Student: The target is the 2-oxoglutarate-dependent ethylene/succinate-forming enzyme from Halieaceae, possibly only one domain of it.
Target sequence: MTVAVVDMFSAEAEMAFVETLRRTGFAVLRNPPLDARRMLKMADDWRDFFYGEEKWEYLAEETPSGNTSGYIPPDVSETAVGHDRKDLKEFFHIVPDTILPAALADDAEAHLGEVQVLGRLLLGWLDIHMGSALGPGLRGQLAESLSPADSLLRILHYPPLTGDEPPGAVRAAAHEDINLITLLPVSSEPGLQVLGRDGQWTDVPGIPGDIIVNSGDMLQEASRRQLPSTSHRVINPPDADSNLSRISMPYFLAPDLDIQLSPQHTAGSYLRERLDLLAR
Starting minibinder, 90 residues: SNEAVIDRLLSVAFRILKDMLLRYEKAKADGGDDDDDDDADDAELIRDLYDLLVSLGADEAEIRFFLRPVRVFAERTGNEEVRAFLESLE

Here is the predicted structure of the unmutated complex.
Amino acid sequence: MTVAVVDMFSAEAEMAFVETLRRTGFAVLRNPPLDARRMLKMADDWRDFFYGEEKWEYLAEETPSGNTSGYIPPDVSETAVGHDRKDLKEFFHIVPDTILPAALADDAEAHLGEVQVLGRLLLGWLDIHMGSALGPGLRGQLAESLSPADSLLRILHYPPLTGDEPPGAVRAAAHEDINLITLLPVSSEPGLQVLGRDGQWTDVPGIPGDIIVNSGDMLQEASRRQLPSTSHRVINPPDADSNLSRISMPYFLAPDLDIQLSPQHTAGSYLRERLDLLAR
Amino acid sequence: SNEAVIDRLLSVAFRILKDMLLRYEKAKADGGDDDDDDDADDAELIRDLYDLLVSLGADEAEIRFFLRPVRVFAERTGNEEVRAFLESLE
């Protein structure tokens, strides 16, 4: 199973995008209409922010939609089965009404607007090419289903490893995304992998300036599982010389909560069921 | 609402720009000469698309989304009229 790199200026870009997403749940878009310089600058600027003390002035608070907004410090990991360790990471969550550090705000807001437009374009492509695979309440309306208020730009910082991590721990443990699609600028640091059906992890290709796109659980539900929500992870650097900090800036595109994904679920009921399971 | 119309126009505009670039690259690969009339026609269409987006109320992110492939087109083709148009927006 190989994730395709799709040049957005190629004649077959739309079909290639849809096909790789159907086959693997992942696509890499080359030459997307995004500002590559801004994405690189944002990674550097946000890294500096995470190493500074200003971040504590932005501690996260809950939004009306149930998302968090602001800085989330590293936390103690799951302890339900005797774990007192955690993935070493910290976040900043950005939603439409988030109060941003003044020096970072213009770039973050411009980037957010651009990934929102790209997300609508890509969902439009899926709408055209998936046809009857989409539920009747979404067919012809997939891009219009997007809710900026329920979507999330997450700026993640993975600091260099300290050596105290548990055996087998990774920067981002294997998971599936809940939302419709995720847009992720390719990091200058490698490590993103996807789980194939044969149980093998393979690297997601790409270079800085590319955008990784993956389908999430809600799109899998809405497409009668024809667009798989594929498990993925971020592995640790292999040695001390490569043990550098990593910034990731995924944008999680989500639909209005009232959107009917399938006969069984609205987006809201799907999300509530998933959150209930995590709270156990 | 205009948002749905703008989204459709951005999709069509992106396809048009892609087709313009592919036509140019194919002609160059086949040893064809630059055609100044084609350059002027391409620039006029790009200006018309821009003006239409503005008239529909496209926001700054939507305009930047349109202009970025226009910059790619100008860079790869060397179309001076498109380059001048882009400079006029700065």
């Amino acid at each position: 199973m190989t994730v395709a790199v799709v040049d957005m200026f190629s004649a077959e870009a739309e079909m290639a995008f849809v096909e790789t997403l159907r086959r693997t749940g992942f696509a890499v878009l080359r030459n997307p209409p995004l500002d590559a310089r801004r994405m690189l600058k944002m990674a550097d600027d946000w890294r500096d922010f995470f190493y500074g003390e200003e971040k504590w002035e932005y501690l996260a608070e809950e939004t009306p939609s149930g998302n968090t907004s602001g800085y989330i410090p590293p936390d103690v990991s799951e302890t339900a089965v005797g774990h007192d360790r955690k993935d070493l990471k910290e976040f900043f969550h950005i939603v439409p009404d988030t109060i941003l550090p003044a020096a970072l705000a213009d770039d973050a807001e411009a980037h957010l607007g651009e990934v929102q437009v790209l997300g609508r374009l890509l969902l439009g492509w899926l709408d055209i090419h998936m046809g009857s695979a989409l539920g009747p309440g979404l067919r012809g309306q997939l891009a219009e289903s997007l809710s900026p208020a329920d979507s999330l730009l997450r700026i993640l910082h993975y600091p260099p490893l300290t050596g105290d991590e548990p055996p087998g721990a990774v920067r981002a443990a294997a998971h599936e995304d809940i939302n419709l699609i995720t847009l992720l600028p390719v990091s200058s640091e490698p490590g993103l992998q996807v789980l194939g059906r044969d149980g093998q992890w393979t690297d997601v290709p790409g270079i800085p300036g590319d955008i990784i796109v993956n389908s999430g659980d809600m799109l899998q539900e809405a497409s009668r599982r024809q667009l798989p929500s594929t498990s993925h992870r971020v592995i640790n650097p292999p040695d001390a010389d490569s043990n550098l900090s990593r910034i990731s800036m995924p944008y999680f595109l989500a639909p209005d909560l009232d959107i009917q994904l399938s006969p069984q679920h609205t987006a809201g009921s799907y999300l509530r069921e998933r959150l209930d399971l995590l709270a156990r | 609402s205009n948002e749905a119309v703008i989204d459709r126009l951005l999709s069509v505009a992106f396809r048009i720009l892609k087709d313009m670039l592919l036509r140019y690259e194919k002609a160059k690969a086949d040893g064809g000469d630059d055609d100044d009339d084609d350059d002027a026609d391409d620039a006029e269409l790009i200006r018309d698309l821009y003006d239409l987006l503005v008239s529909l109320g496209a926001d700054e992110a939507e305009i930047r989304f349109f202009l970025r492939p226009v910059r790619v087109f100008a860079e790869r083709t060397g179309n001076e009229e498109v380059r001048a148009f882009l400079e006029s927006l700065e």

Tutor: All structures and binding effects discussed here are computed; plausible as they may be, none has been measured.

Student: The first candidate has asparagine in place of Phe14, glutamate in place of Phe65 and arginine in place of Val72. In the parent, Phe14 on helix 1 packs against target Met8, Phe9 and Trp125. On helix 3, Phe65 covers target Pro33, Val117, Leu118 and Leu121, while Val72 rests on target Phe9. What happens?

Tutor: The candidate is expected to be a far weaker binder, so the parent stays. The model finds no trustworthy arrangement for it, and new contacts can't be read. A likely reason is that polar or charged groups now face a greasy surface, but the three substitutions can't be separated.

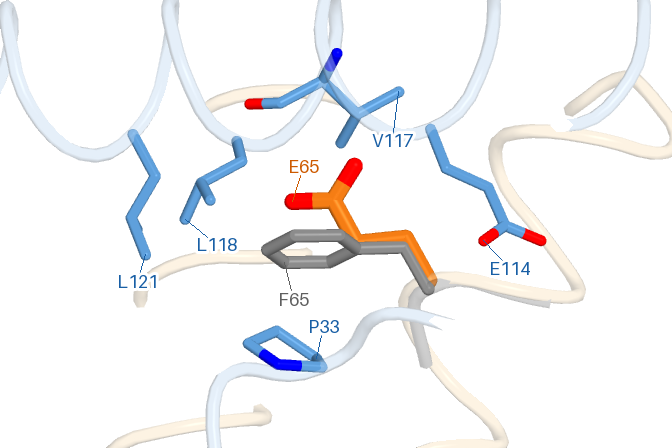
Glutamate in place of Phe65, laid onto the earlier design's pose, with the old side chain gray, the new one orange and target residues Pro33, Glu114, Val117, Leu118 and Leu121 blue. Only one of the repeated predictions is pictured each time, with dashes for its possible hydrogen bonds; some don't hold up in repeat predictions, and the text doesn't count them.

Student: Next, three substitutions on helix 3: tyrosine in place of Ala61, lysine in place of Arg68 and leucine in place of Arg76. Ala61 sits against target Gly113. Arg68 packs on target Pro33, Leu34 and Asp35 and forms salt bridges with target Asp35 and Glu114, though target Arg38 is also close. Arg76 only grazes target Phe9 and Asn31.

Tutor: This candidate is predicted to diminish binding, and the parent is kept. Tyr61 reaches target Ala110 as well as Gly113, but Lys68 keeps only Pro33 and Leu34, and Leu76 has no lasting contact. Binder Leu21 and Leu22 also lose their packing on target Phe9 and Ala11. The missing salt bridges at position 68 probably contribute, although lysine is still positively charged.

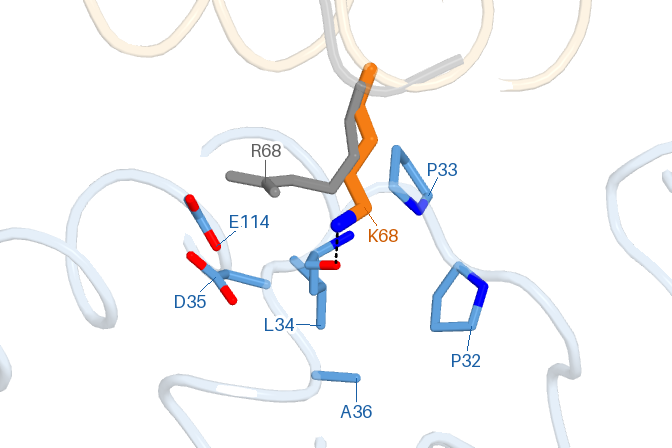
Lysine in place of Arg68, near target Pro33, Leu34, Asp35 and Glu114.

Student: What about proline in place of Leu10, with aspartate in place of Glu62? Leu10, on helix 1, lightly touches target Val117. Glu62, on helix 3, forms a salt bridge with target Arg120.

Tutor: A large drop: the pair is expected to reduce affinity strongly, and the parent is unchanged. Pro10 does pack on target Val117, but Asp62 makes only slight contact with Val117 and Arg120, and binder Asp7 loses its own salt bridge with Arg120. New contacts, including one between binder Arg8 and target Glu144, don't make up for this. Proline tends to disturb a helix and aspartate is shorter than glutamate, so either could be responsible.

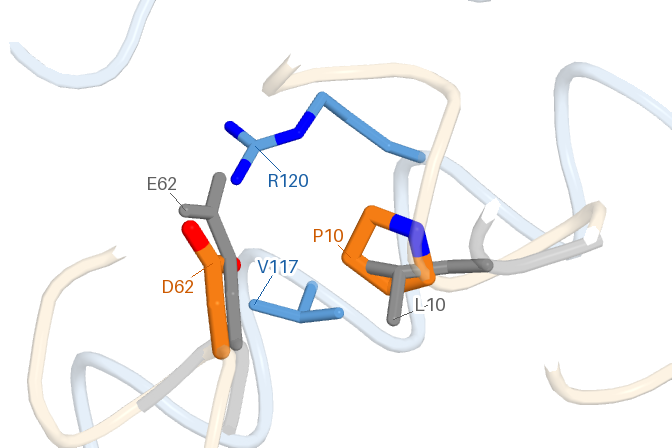
Proline in place of Leu10 and aspartate in place of Glu62, near target Val117 and Arg120.

Student: Now two glutamines on helix 1, in place of Glu3 and Lys18. Glu3 has no steady contact with the target. Lys18 packs on target Phe9 and its side chain hydrogen-bonds to the backbone of target Ser10.

Tutor: Together they are predicted to boost binding, so both glutamines carry forward into the new parent. Gln18 still packs on target Phe9, adds Ser10, and hydrogen-bonds to the backbone of both Met8 and Ser10. Gln3 just brushes target Arg120. The extra hydrogen bond at position 18 is a reasonable explanation, though the gain belongs to the pair.

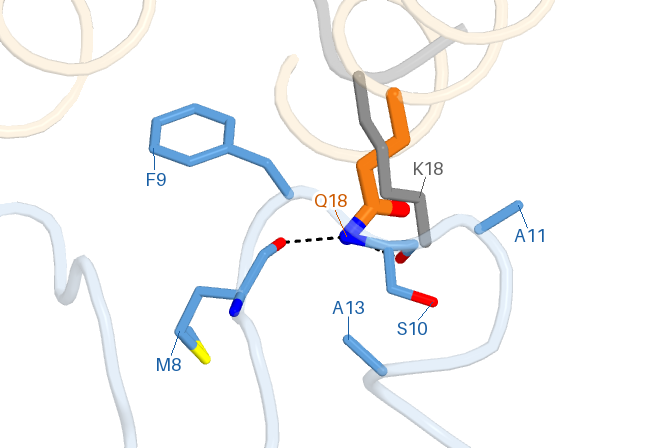
Glutamine in place of Lys18, near target Met8, Phe9, Ser10, Ala11 and Ala13.

Student: On that parent, the next candidate has methionine in place of Phe14, phenylalanine in place of Met20 and alanine in place of Pro69. Phe14 now packs on target Met8 and Trp125, Met20 touches nothing on the target, and Pro69, on helix 3, packs on target Phe9 and Pro33.

Tutor: This one is also expected to enhance affinity, and all three substitutions join the parent. Met14 keeps target Met8 but trades Trp125 for Phe9. Ala69 holds the same two neighbours as the proline did, and Phe20 remains off the interface. Elsewhere, binder Arg76 gains a salt bridge with target Asp7, while Gln18 loses its hydrogen bond to Ser10. Alanine suits a helix better than proline, which may help, but the contacts don't show which substitution matters most.

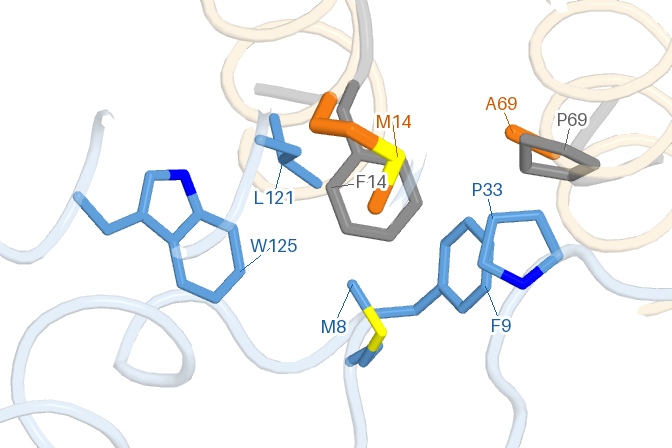
Methionine in place of Phe14 and alanine in place of Pro69, near target Met8, Phe9, Pro33, Leu121 and Trp125.

Student: Suppose tyrosine takes the place of Gln18 and asparagine the place of Glu62. Gln18 packs on target Phe9 and Ser10 and hydrogen-bonds to the backbone of Met8. Glu62 packs on target Val117 and pairs with Arg120.

Tutor: The candidate is predicted to be a much weaker binder, and the parent stands. Tyr18 keeps the hydrogen bond and even packs more widely, on target Met8, Phe9, Ser10 and Ala13. Asn62, however, is uncharged: the salt bridge with Arg120 is gone and only a faint touch on Val117 is left. Binder Met14 also loses target Met8. The lost charge pair is the likelier cause, though the tyrosine isn't cleared.

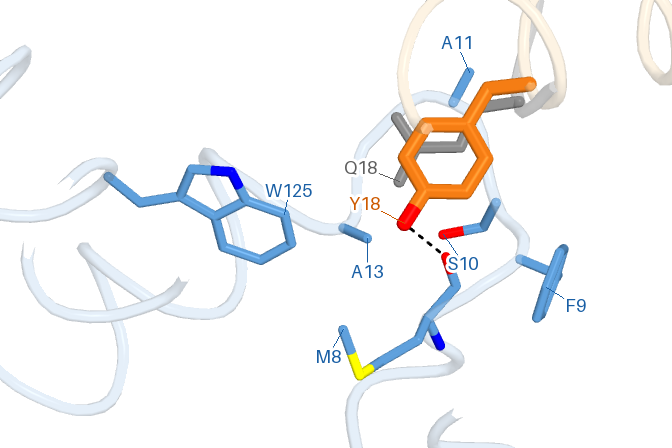
Tyrosine in place of Gln18, near target Met8, Phe9, Ser10, Ala11, Ala13 and Trp125.

Student: Then tyrosine in place of Leu10, phenylalanine in place of Arg15 and alanine in place of Phe65. Leu10 lightly touches target Val117 and Leu121, and Arg15 pairs with target Glu14. Phe65 now covers target Pro33, Leu34, Val117, Leu118 and Leu121.

Tutor: Binding is expected to fall sharply, leaving the parent in place. Again the model gives no dependable pose, so there are no new contacts to interpret. Alanine is far too small to fill the space of a phenylalanine, which may explain much of the loss, but the other two substitutions came along with it.

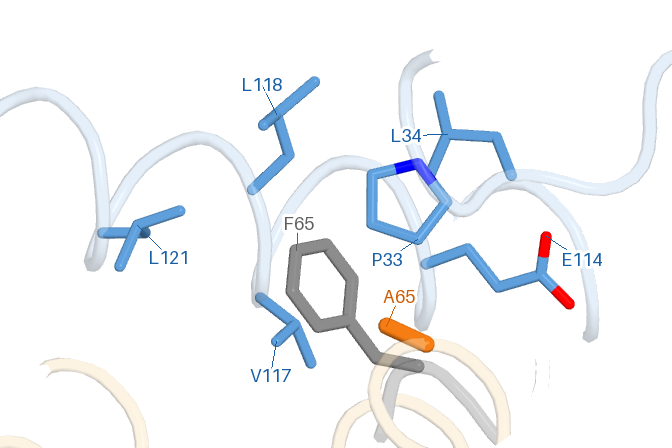
Alanine in place of Phe65, laid onto the earlier design's pose, near target Pro33, Leu34, Glu114, Val117, Leu118 and Leu121.

Student: How about arginine in place of Lys28, which is clear of the target, and isoleucine in place of Val72, which packs on target Phe9?

Tutor: No real change in affinity is predicted, and the parent is retained. Ile72 still packs on Phe9, and binder Leu17 now joins it there. Isoleucine is just a slightly larger greasy side chain, so similar behaviour is unsurprising. Arg28 stays away from the target.

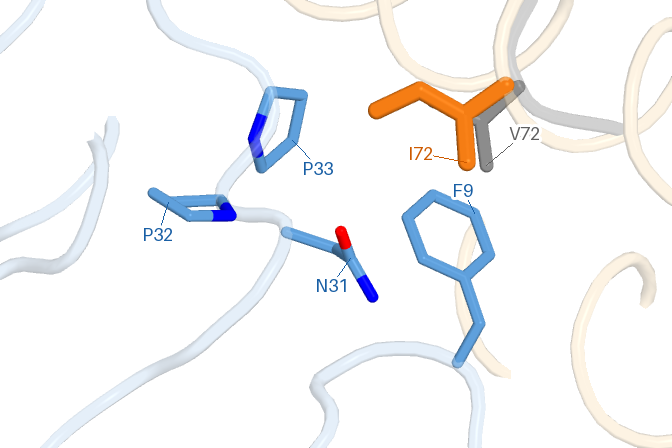
Isoleucine in place of Val72, near target Phe9, Asn31, Pro32 and Pro33.

Student: And the same isoleucine in place of Val72, this time with glutamate in place of Ala40 on helix 2? Ala40 has no target contact.

Tutor: The predicted affinity is about level with the parent's, so nothing carries forward. Ile72 and Leu17 both pack on target Phe9 again, and Glu40 makes no contact. The additional packing brings no visible benefit.

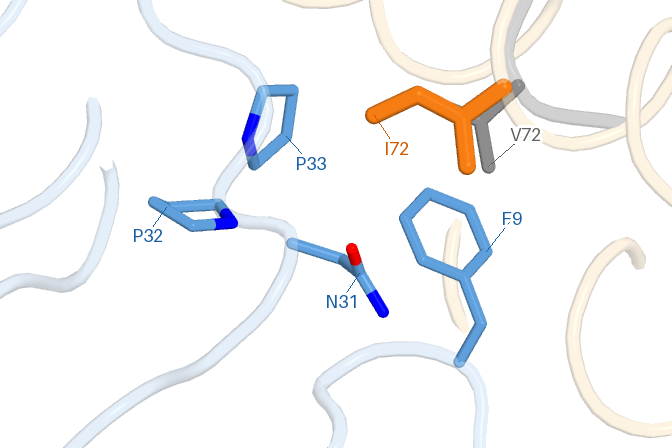
Isoleucine in place of Val72, in a candidate that also has glutamate in place of Ala40, near target Phe9, Asn31, Pro32 and Pro33.

Student: Consider two positions that don't touch the target: proline in place of Glu60 on helix 3, and alanine in place of Glu81 on helix 4.

Tutor: Binding is expected to hold steady, with the parent kept. Neither new residue reaches the target, though neighbouring Ala61 picks up packing on target Glu114. With both changes outside the interface, a small effect is reasonable.

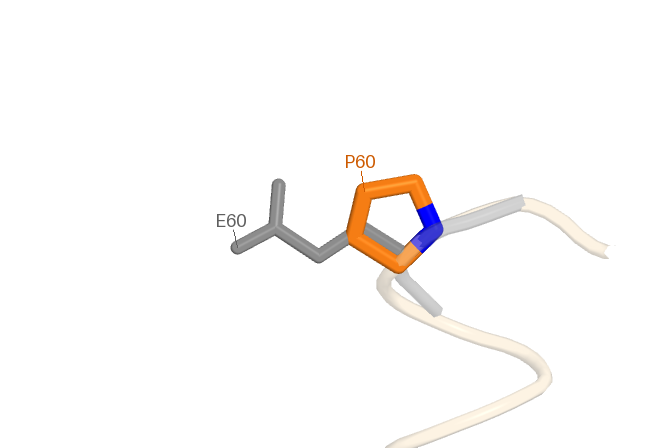
Proline in place of Glu60, with no target residue close enough to be drawn.

Student: Now two tyrosines replace arginines that do form salt bridges: Arg15 with target Glu14, and Arg64 with target Glu114. Arg64 also lies near target Arg38, a like charge.

Tutor: Perhaps surprisingly, the candidate is predicted to bind about as well as the parent, which remains. Neither Tyr15 nor Tyr64 has a steady target contact, so both salt bridges vanish. Relief from the like charge of Arg38 may offset part of the loss, but the contacts don't fully explain the result.

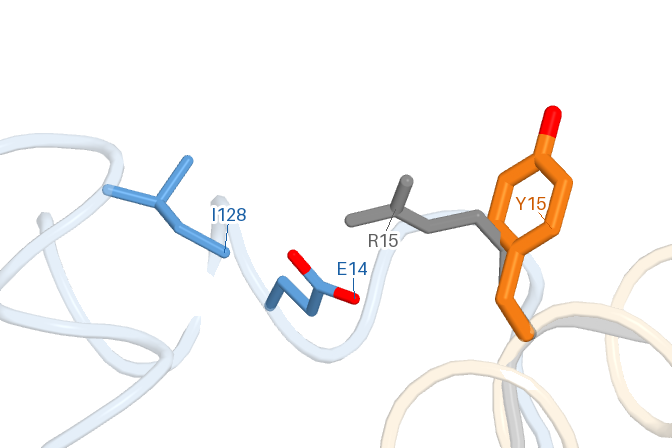
Tyrosine in place of Arg15, near target Glu14 and Ile128.

Student: Next come glutamine in place of Ser11, isoleucine in place of Val12 and threonine in place of Leu45. Ser11 barely reaches target Leu121 and Trp125; the other two don't touch the target.

Tutor: No meaningful shift in affinity is expected, and the parent stays. Gln11 packs on target Leu121, while Ile12 and Thr45 remain without contacts. One more contact at this edge isn't predicted to add strength.

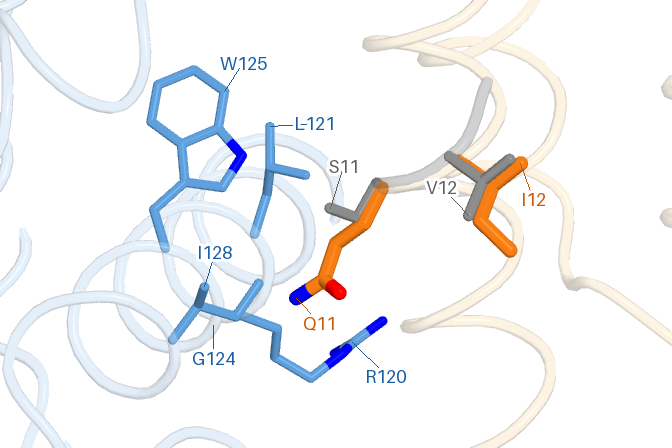
Glutamine in place of Ser11 and isoleucine in place of Val12, near target Arg120, Leu121, Gly124, Trp125 and Ile128.

Student: What if arginine replaces Ala4, isoleucine replaces Val72 and aspartate replaces Glu75? Ala4 lightly touches target Glu144, Val72 packs on target Phe9, and Glu75 is free of the target.

Tutor: The candidate comes out level with the parent in predicted binding, so it isn't adopted. Arg4 forms a salt bridge with target Glu144 and hydrogen-bonds to the backbone of Gly140. Ile72 and Leu17 share Phe9, and Asp75 touches nothing. The opposite charges fit, but the new pair appears to add little overall.

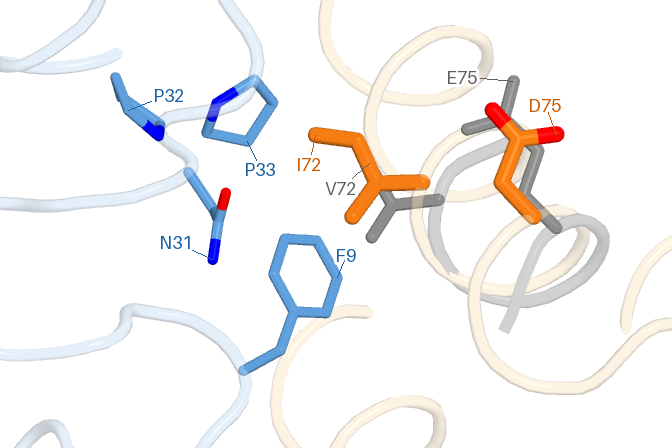
Isoleucine in place of Val72 and aspartate in place of Glu75, near target Phe9, Asn31, Pro32 and Pro33.

Student: Keep those substitutions at Ala4 and Val72, leave Glu75 alone, and put arginine in place of Glu80 on helix 4, which has no target contact. Does that differ?

Tutor: It is expected to match the parent, not surpass it, and the parent is unchanged. Arg4 makes the same contacts with target Glu144 and Gly140, Ile72 still packs on Phe9, and Arg80 stays clear of the target.

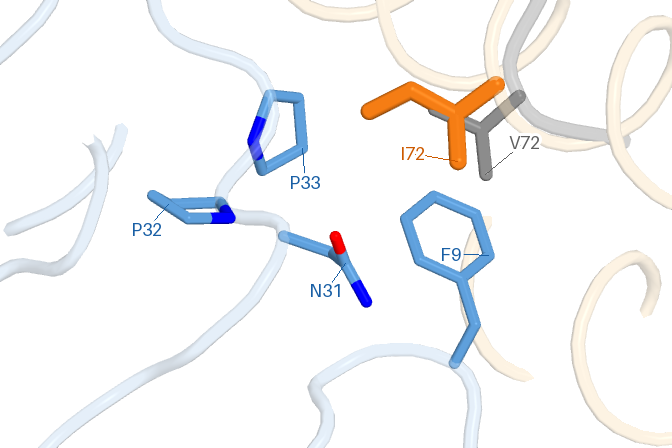
Isoleucine in place of Val72, in a candidate that also has arginine in place of Ala4 and Glu80, near target Phe9, Asn31, Pro32 and Pro33.

Student: Two central positions on helix 3 now: tryptophan in place of Glu62, which packs on target Val117 and pairs with Arg120, and methionine in place of Phe65, which covers target Pro33, Leu34, Val117, Leu118 and Leu121.

Tutor: The pair is predicted to weaken binding, and the parent is kept. Trp62 still packs on Val117 but cannot form the salt bridge with Arg120. Met65 stays greasy and gains target Glu114, yet loses Leu121. The missing charge pair and the loss of an aromatic ring are both plausible causes, and this candidate can't divide the blame.

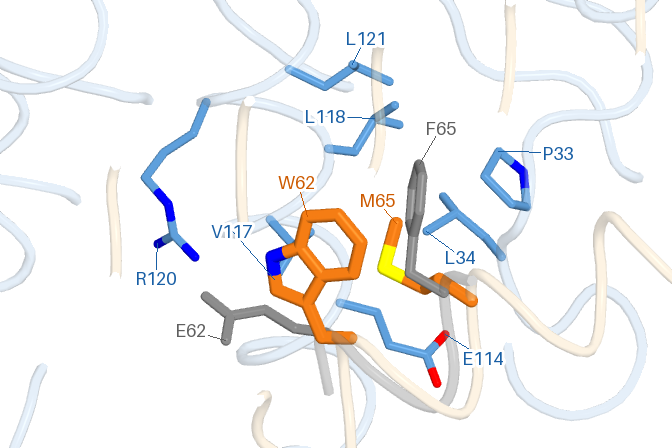
Tryptophan in place of Glu62 and methionine in place of Phe65, near target Pro33, Leu34, Glu114, Val117, Leu118, Arg120 and Leu121.

Student: Then alanine in place of Leu22, glutamine in place of Asp39 and isoleucine in place of Val72. Leu22 packs on target Ala11, Asp39 touches nothing, and Val72 packs on target Phe9.

Tutor: Affinity is expected to stay about the same, so the parent holds. Ala22 is smaller and only skims Ala11, while Gln39 has no contact. Ile72 and Leu17 pack on Phe9, which may compensate for the trimmed leucine.

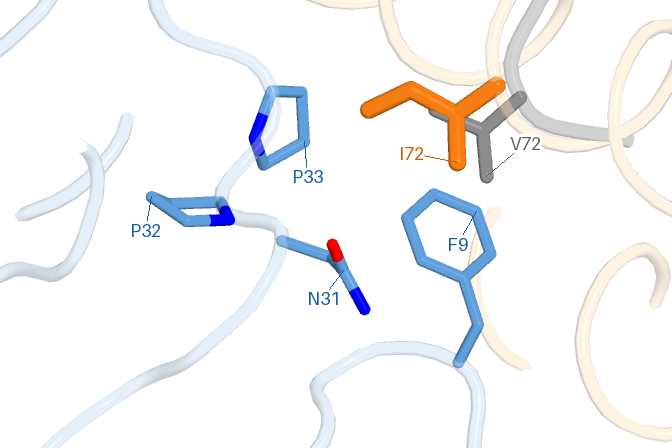
Isoleucine in place of Val72, in a candidate that also has alanine in place of Leu22 and glutamine in place of Asp39, near target Phe9, Asn31, Pro32 and Pro33.

Student: And arginine in place of Ala4, glutamine in place of Asp39 and arginine in place of Val54? Only Ala4 is near the target, lightly touching Glu144.

Tutor: Predicted binding is again on a par with the parent, which is retained. Arg4 repeats its salt bridge with target Glu144 and its hydrogen bond to the backbone of Gly140; Gln39 and Arg54 stay off the interface. Even without isoleucine at position 72, the added charge pair brings no clear gain.

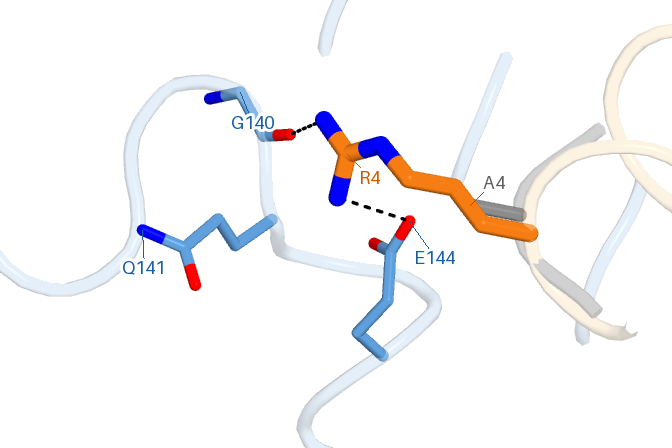
Arginine in place of Ala4, near target Gly140, Gln141 and Glu144.

Student: Which design is the overall best, then?

Tutor: The parent with Gln3, Met14, Gln18, Phe20 and Ala69, which is expected to be a far stronger binder than the starting design.
Final sequence: SNQAVIDRLLSVAMRILQDFLLRYEKAKADGGDDDDDDDADDAELIRDLYDLLVSLGADEAEIRFFLRAVRVFAERTGNEEVRAFLESLE

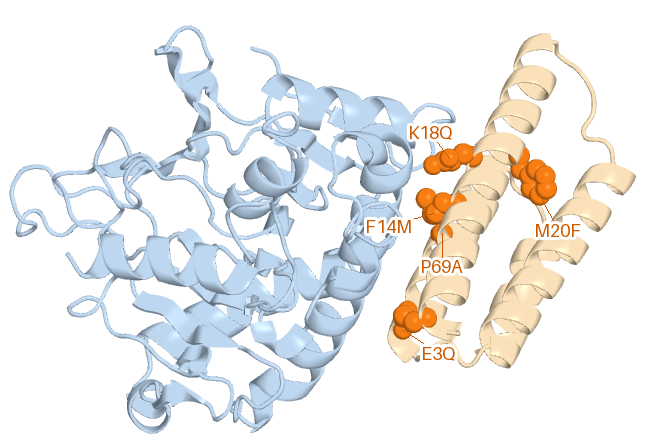
The whole final complex, target pale blue and binder pale orange, with the side chains that differ from the start as orange spheres.

Student: So what does this target want from a binder?

Tutor: The predictions favor a large aromatic side chain at position 65, over target Pro33, Leu34, Val117, Leu118 and Leu121. Glutamate, alanine and methionine there all appear in weaker candidates, though never alone. They also favor glutamate at 62, facing target Arg120: aspartate, asparagine and tryptophan each come with a loss, again alongside other substitutions.

Around target Met8 and Phe9, they favor Met14, Gln18 and Ala69, with a small greasy residue at 72. Valine and isoleucine look interchangeable there, while arginine belongs to a failed combination. Arg68 is worth keeping for target Asp35 and Glu114, since lysine loses those salt bridges in a weaker candidate. Leu10 is also best left alone, as proline and tyrosine both appear in sharp losses.

Avoid putting polar or acidic groups on the greasy patch, or giving up the charge pair with Arg120. And don't count contacts as gains in themselves: Arg4 adds a salt bridge without a predicted benefit, and tyrosines at 15 and 64 together remove two without a predicted cost.